Designing a small helical binder against a nucleotidyltransferase family protein

A phenylalanine, flanked by a tryptophan and a tyrosine, formed an aromatic patch on our target, a nucleotidyltransferase family protein. Nearby ran a surface rich in acidic side chains, and a three-helix minibinder of 74 residues lay across both. The structures were modeled, so please take every effect on binding as a prediction, not a measurement.

The target sequence: MRTGRLAVTEQLDALRAALNRNELLVEVLNRATEFDLPGWYLTGGCLFQTVWNVVTGRPPADGIKDYDLFYFDDSDLSREAENAVVEAGAQLFGDLPAVVEICNEARVHLWYQDSFAVSCEPHSSTEAAIDSFAATTCCLGVRRTGAGDWRIYAPHGLADVFNLVVRPNPVLAPRHVYETKTRRWREKWPELAVLPWPDEDR

The starting binder: MKEKTAEEKKASLERQSRRDLKRFLNFFGDLDGHPKAKAKYDKHAAFYDELIEEAPNLSADEIAERVDEFYKEN

Predicted structure:
Amino acid sequence: MRTGRLAVTEQLDALRAALNRNELLVEVLNRATEFDLPGWYLTGGCLFQTVWNVVTGRPPADGIKDYDLFYFDDSDLSREAENAVVEAGAQLFGDLPAVVEICNEARVHLWYQDSFAVSCEPHSSTEAAIDSFAATTCCLGVRRTGAGDWRIYAPHGLADVFNLVVRPNPVLAPRHVYETKTRRWREKWPELAVLPWPDEDR
Amino acid sequence: MKEKTAEEKKASLERQSRRDLKRFLNFFGDLDGHPKAKAKYDKHAAFYDELIEEAPNLSADEIAERVDEFYKEN
Repeated sequence: MRTGRLAVTEQLDALRAALNRNELLVEVLNRATEFDLPGWYLTGGCLFQTVWNVVTGRPPADGIKDYDLFYFDDSDLSREAENAVVEAGAQLFGDLPAVVEICNEARVHLWYQDSFAVSCEPHSSTEAAIDSFAATTCCLGVRRTGAGDWRIYAPHGLADVFNLVVRPNPVLAPRHVYETKTRRWREKWPELAVLPWPDEDR
Repeated sequence: MKEKTAEEKKASLERQSRRDLKRFLNFFGDLDGHPKAKAKYDKHAAFYDELIEEAPNLSADEIAERVDEFYKEN
């Protein structure tokens, strides 16, 4: 029990230390804390790519273009309500040399239907949306409290992201999305061990 | 309280277009292998390009109505 707790605690400390080395990410987190969108998390490539950069000895922000800010608000699912939040975010983050992508995860099923004609169950939370990423390695979210404490959502733990293992998550995203993304990631981080997408049963 | 400038209306539509088109690319990956998806992507891109050009002459309410009507039919 104590060894398992110490290993998890050390991994959480290592994540905070790695993310703190990306000064742009920290600034996005600070402003997102002030913005205080319902259920918000900073998530996506900016998290796991920062870890990969640090672990492999690269500049922490190198090659990171998008900083994904997810929130969850089902009180008004209109496109106009989400657009108003995106516009407020554009003003708040607009002087940063980064694209901060703001998405209401309560609306995912609506634009899956509108754009792809694909049925998708409504997410119940921001965490549910993070759970649906194409790789379990990437299922990470961070937020900070007003007191400066980190809140880390890592339903599959942190071992894979620190060990440079990319593991498929076949729950929503299709196989070709995983394969396209992981091929592109290996071009920049050839140290990644990408596990294959599971085959269908014969 | 205050109206958006022509530049603000265009920038807002550019952000909406970028978000929506990126969703197509994220979901389908290579559009060349998905001709129905490619056609839908091209239709969405053309819609936003045209609306961005018209935006200085439209109110925020008119822009929102155009977007809503587009998604009802497409």

Each trial made one or two substitutions in the reference, meaning the best design up to that point.

We began with D20T, in the binder's first helix, where Asp20 had no steady contact with the target. The predicted change in binding was an increase, and the variant became the reference. Thr20 made no steady contact either, although the binder's Arg19 now rested against target Val86 and some hydrogen bonds to target Asn83 disappeared. Shedding a negative charge near an acidic surface may have helped, but the contacts did not establish that.

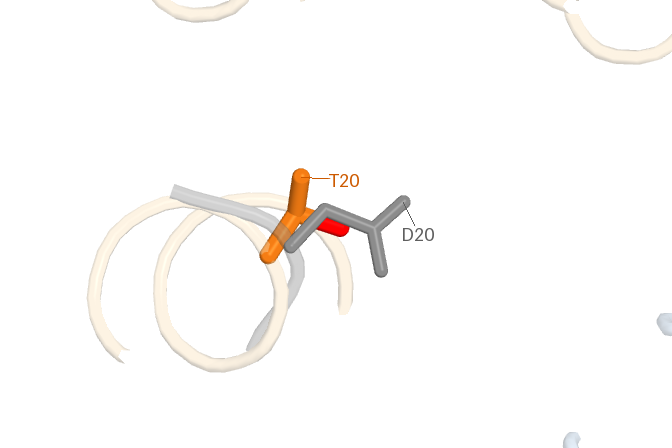
D20T, with the old side chain in gray and the new one in orange; target residues are blue in the close-ups, but none lay near enough to draw here. Dashes in these pictures mark polar contacts in a single prediction; the description keeps to bonds found in a majority of the models.

The second trial was K22Y/F27W, also in the first helix. Lys22 formed salt bridges with target Asp66 and Glu101, while Phe27 sat against target Tyr112, Phe116 and Pro174, its backbone hydrogen-bonded to His176. What this variant did to predicted binding was reduce it sharply, so it was dropped. Tyr22 hydrogen-bonded to target Asp68 but could form no salt bridge, and Trp27 kept the packing without the backbone bond. Either loss could have been responsible.

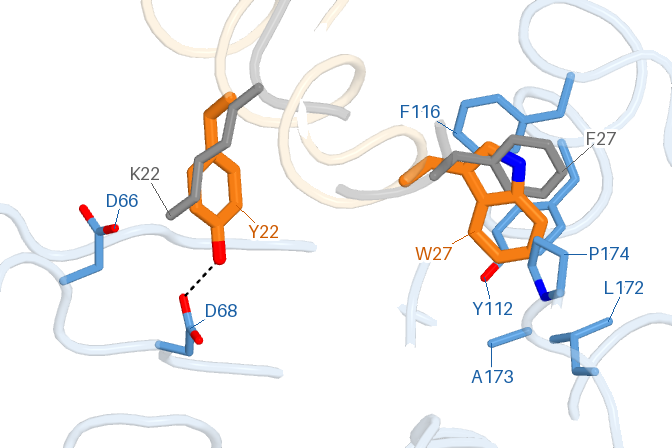
K22Y/F27W, with target Asp66, Asp68, Tyr112, Phe116 and Pro174.

Next came R15Y/K40L. The binder's Arg15 paired with target Glu87 and lay against Ala90, while Lys40, in the second helix, only grazed target Ser115. The prediction was that this pair weakened binding, and the reference stood. Tyr15 reached target Val86 and the backbone of Ile102, and Leu40 met target Phe116. Those gains apparently did not repay the loss of two positive charges.

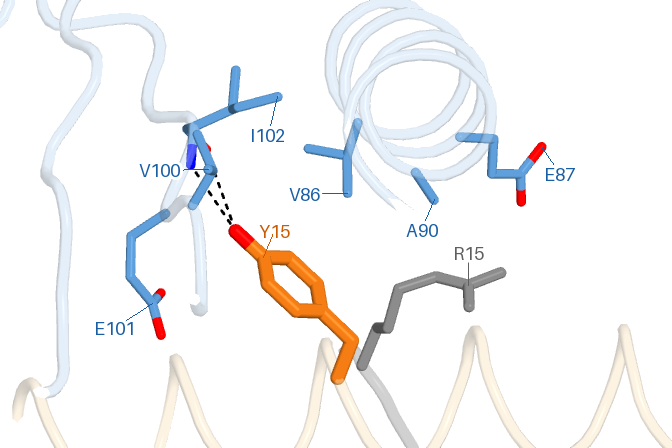
R15Y, with target Val86, Glu87, Ala90 and Ile102.

In F28M/V67T, the outgoing Phe28 leaned on target Phe116, and Val67, in the third helix, on target Arg79. The computed effect on binding was a decrease, so neither was kept. Met28 still touched Phe116 and took over the backbone bond to target His176, while Thr67 hardly reached Arg79. A flexible chain replacing a ring, or a hydroxyl replacing a methyl, may have loosened the fit.

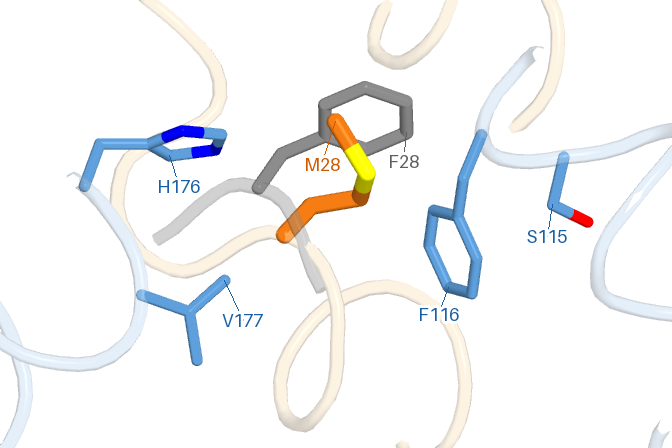
F28M, with target Phe116 and His176.

Then came R18K/N26R. The binder's Arg18 bridged to target Glu101, and Asn26 brushed target Val177 and Lys181. Relative to the reference, this did essentially nothing to predicted binding, and it was not adopted. The shorter Lys18 lost the bridge, while Arg26 found target Glu105 and lay against Phe70 and Trp111. Gains and losses may simply have cancelled.

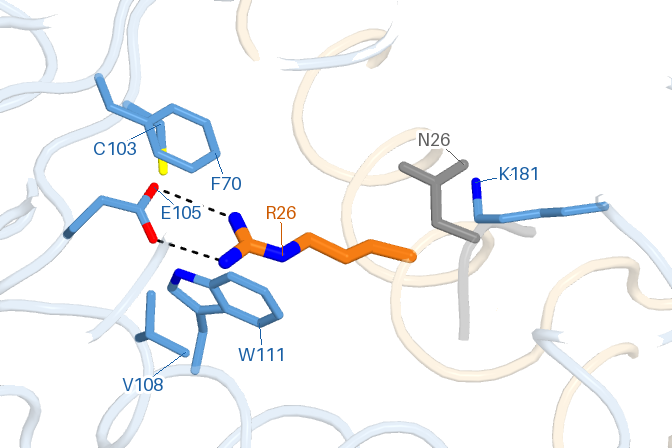
N26R, with target Phe70, Glu105, Trp111 and Lys181.

Trial six, F24Y/F28E, replaced binder rings that touched target Ser115 and Phe116, respectively. The expectation from the model was weaker binding, and the reference stayed. Tyr24 moved to target Asp114 and Glu28 to target Thr180, while the binder's Phe27 lost hold of Tyr112 and His176. A carboxylate was plausibly a poor neighbor for the aromatic patch, though the pair could not prove it.

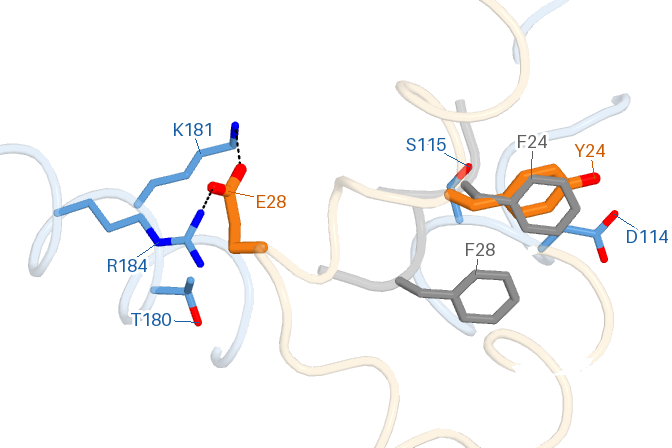
F24Y/F28E, with the old binder laid onto the new pose, near target Asp114, Ser115 and Thr180.

With A64E/D68K we moved to the third helix. Ala64 scarcely touched target Glu80, and the binder's Asp68 bridged to target Arg79 while sitting near that same glutamate. The predicted change in binding was an increase, and both substitutions were carried forward. Glu64 and Lys68 each packed against Glu80. The longer side chains may have improved coverage, but charge offered no tidy explanation, since a salt bridge was lost and one repulsion replaced another.

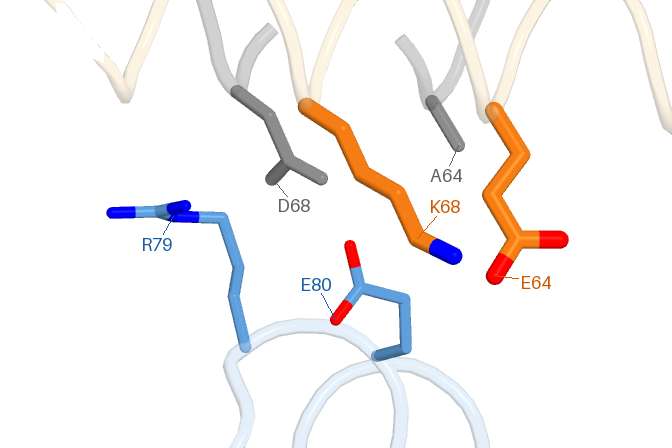
A64E/D68K, with target Arg79 and Glu80.

Trial eight was R23L/F27K. The binder's Arg23 bridged to target Glu82 and lay on Trp111, close to the like-charged Arg107. Phe27 nestled among target Tyr112, Phe116, Val118 and Pro174. What the variant did to modeled binding was cut it severely, and it was discarded. Leu23 kept only Trp111, and Lys27 only Tyr112. Putting a charge into a largely nonpolar pocket probably hurt, as may the lost bridge.

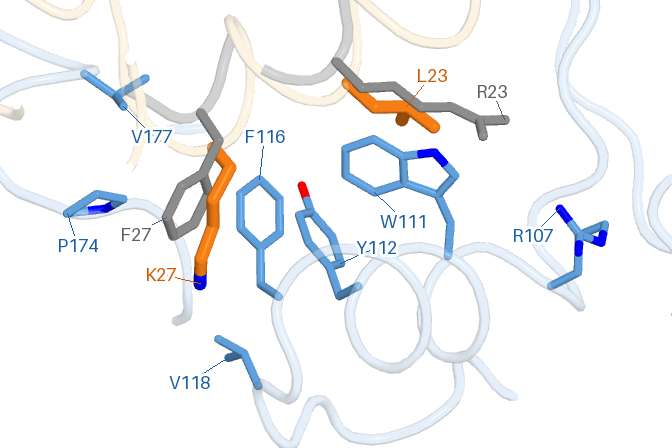
R23L/F27K, with target Arg107, Trp111, Tyr112, Phe116, Val118 and Pro174.

R15G/K22E changed Arg15, the partner of target Glu87, and Lys22, here bridging to target Asp66, Asp68 and Glu101. The forecast was that binding weakened, so the reference held. Gly15 made no steady contact, and Glu22 faced the like charge of Glu101. Both changes seemed ill suited to an acidic surface, and glycine also tends to destabilize helices.

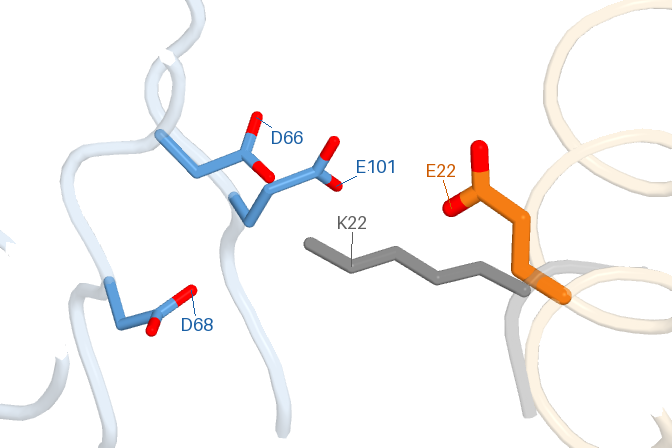
K22E, with target Asp66, Asp68 and Glu101.

Trial ten was K68R alone, replacing the binder lysine that lay against target Glu80. The computed change in binding was essentially none, and lysine stayed. Arg68 did form a salt bridge with Glu80, but ion pairs open to water often bring little net benefit.

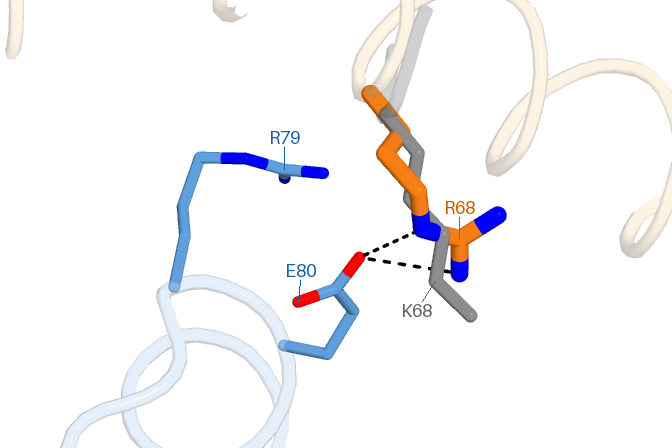
K68R, with target Arg79 and Glu80.

Q16I was another single substitution, at a first-helix glutamine resting on target Asn83. What it did to predicted binding was lower it greatly, and it was set aside. Ile16 still touched Asn83, so the contacts did not explain the drop. Perhaps a branched, nonpolar side chain fitted this polar spot badly.

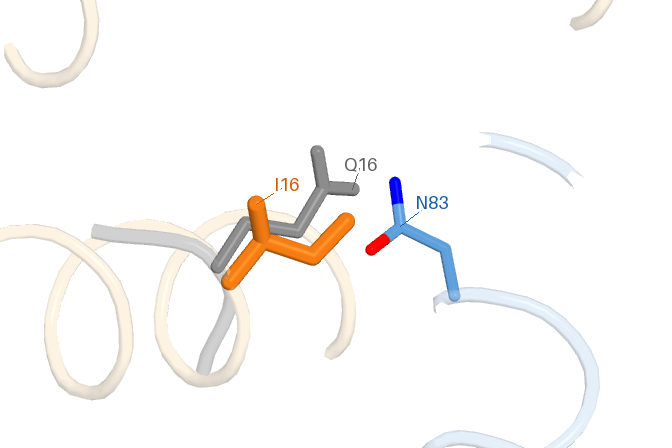
Q16I, with target Asn83.

Then we had F27R/Y71F. Phe27 occupied its pocket beside target Tyr112 and Phe116, and the binder's Tyr71 lay against target Arg79. The prediction was much weaker binding, leaving the reference in place. Arg27 turned toward target Glu105 and Trp111, keeping Tyr112 but abandoning Phe116, Val118 and Pro174. Phe71 retained its contact, so the vacated pocket seemed the likelier cause.

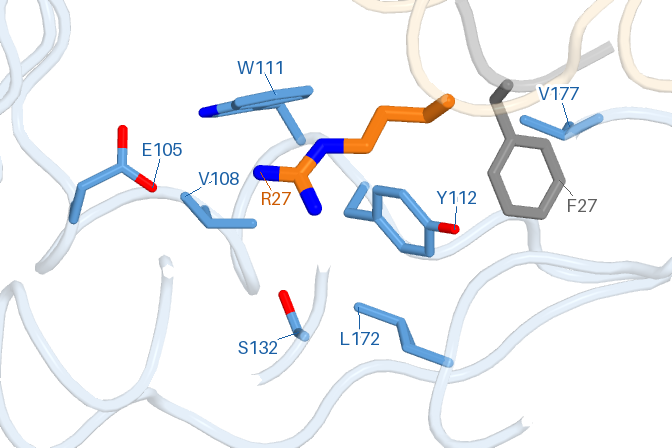
F27R, with target Glu105, Trp111 and Tyr112.

Trial thirteen was F24Y/A60D. The binder's Phe24 touched target Ser115 and Phe116, while Ala60, in the third helix, had no steady partner. The modeled change in binding was an increase, and this became the reference. Tyr24 packed on Ser115, and Asp60 made no steady contact, leaving the gain unexplained. The result did suggest that Glu28 had been the trouble when F24Y appeared earlier.

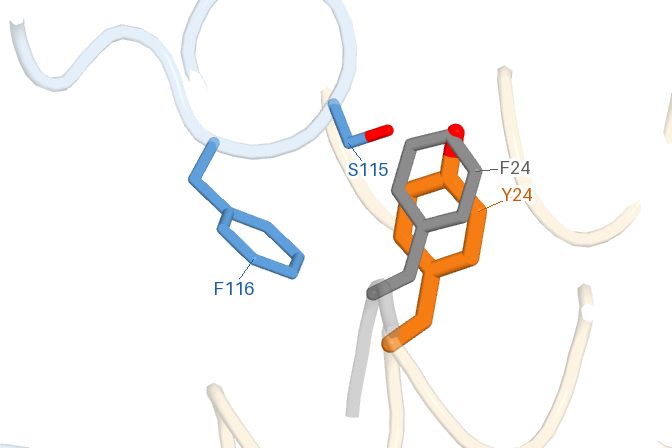
F24Y, with target Ser115 and Phe116.

In S12A/K68E, the original Ser12 hydrogen-bonded to target Glu87, and Lys68 lay on target Glu80. Predicted binding came out about level with the reference, which was retained. Ala12 barely reached Glu87, while Glu68 bridged to target Arg79 but sat near Glu80. With opposite charges side by side on the target, binder position 68 apparently accommodated either sign.

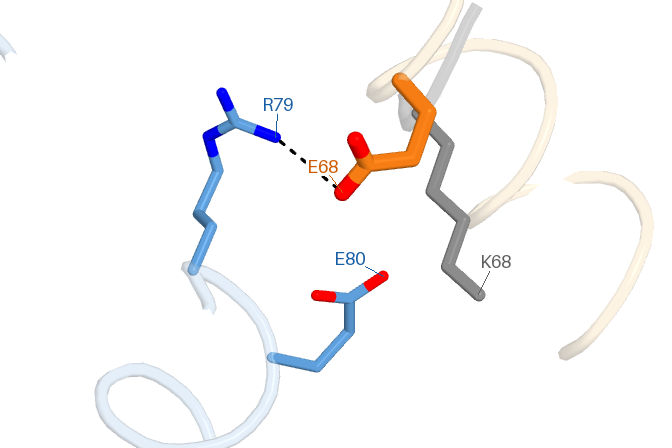
K68E, with target Arg79 and Glu80.

K22Y/K68R revisited two binder lysines, the first bridging to target Asp66 and Glu101, the second touching target Glu80. The model's verdict was far weaker binding, and the pair was dropped. Tyr22 packed against its acidic neighbors and hydrogen-bonded to target Asp68, while Arg68 bridged to Glu80. Because K68R alone had been neutral, the loss of Lys22 was the likely cause.

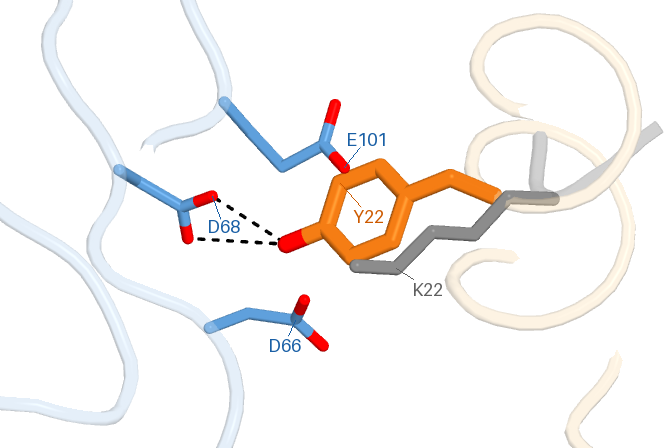
K22Y, with target Asp66, Asp68 and Glu101.

Next was Y24M/K68I, replacing the binder's contacts with target Ser115 and Glu80, respectively. The predicted change in binding was a large decrease, so neither went forward. Met24 only skimmed target Ser115 and Phe116, Ile68 still touched Glu80, and the binder's Lys22 lost target Glu101. The missing ring may have mattered, or the placing of a nonpolar side chain among charges.

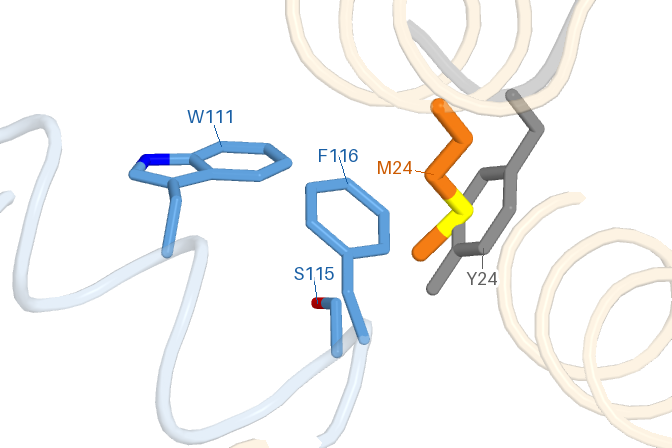
Y24M, with target Trp111, Ser115 and Phe116.

In R18K/K22F, both outgoing residues bridged to target Glu101, and Lys22 also to target Asp66. What this did to computed binding was reduce it drastically, and the reference remained. Lys18 made no steady contact, and Phe22 merely lay against Asp66. R18K had been tolerated in an earlier pair, so suspicion again fell mainly on position 22.

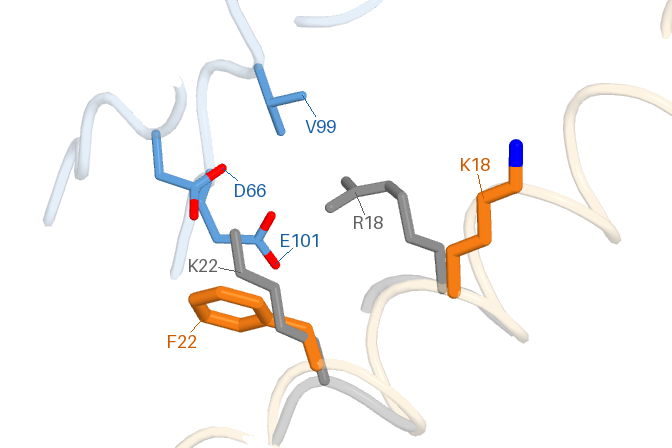
R18K/K22F, with target Asp66, Val99 and Glu101.

K40H changed the second-helix lysine, now hydrogen-bonded to the backbone of target Asp114. The expectation was that it weakened binding, and lysine was kept. His40 only just touched target Ser115, probably lacking the reach to preserve the bond.

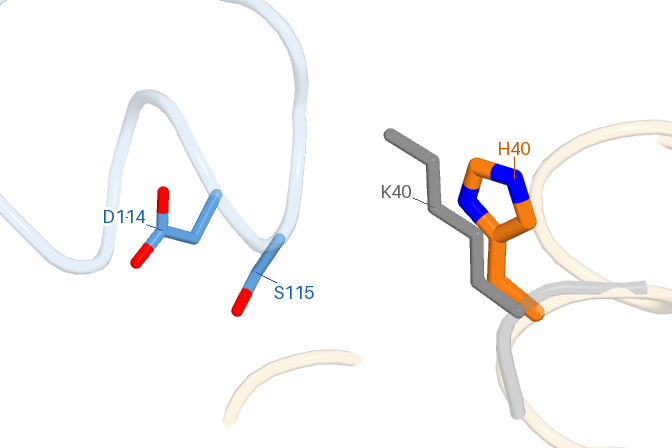
K40H, with target Asp114 and Ser115.

The best design, then, carried D20T/F24Y/A60D/A64E/D68K. It was predicted to bind far better than the start, with a confidently modeled interface.

Its sequence: MKEKTAEEKKASLERQSRRTLKRYLNFFGDLDGHPKAKAKYDKHAAFYDELIEEAPNLSDDEIEERVKEFYKEN

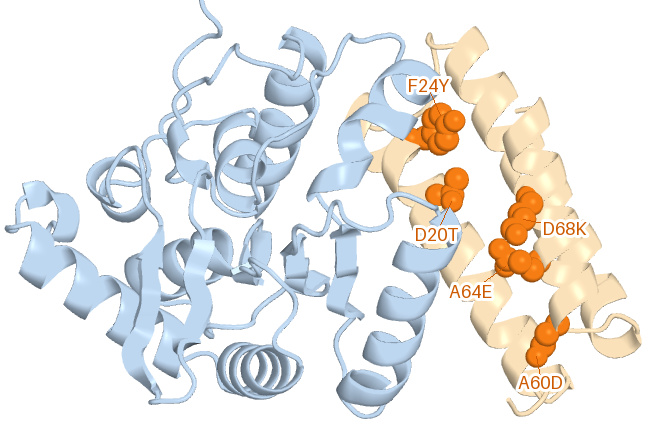
The final complex, with the target in pale blue, the binder in pale orange and the side chains that differ from the start as orange spheres.

So what did this target want? The predictions favored a first helix offering positive charge to the acidic surface: above all Lys22 for target Asp66 and Glu101, supported by Arg15, Arg18 and Arg19 facing target Glu87, Glu101 and Glu82. They favored rings at the aromatic patch, with Phe27 against target Tyr112, Phe116 and Pro174, Phe28 against Phe116, and Tyr24 against Ser115, although much of that evidence came from paired substitutions. Single substitutions supported keeping the binder's Gln16 and Lys40, and threonine over aspartate at position 20.

In the third helix, the favored design set Val67 and Tyr71 against target Arg79, and long, charged side chains at 64 and 68 against target Glu80, with the sign at 68 seemingly flexible. The predictions argued against rings or acids at binder position 22, charges at 27 or 28, and isoleucine at 16, and a new salt bridge was no guarantee of an improvement.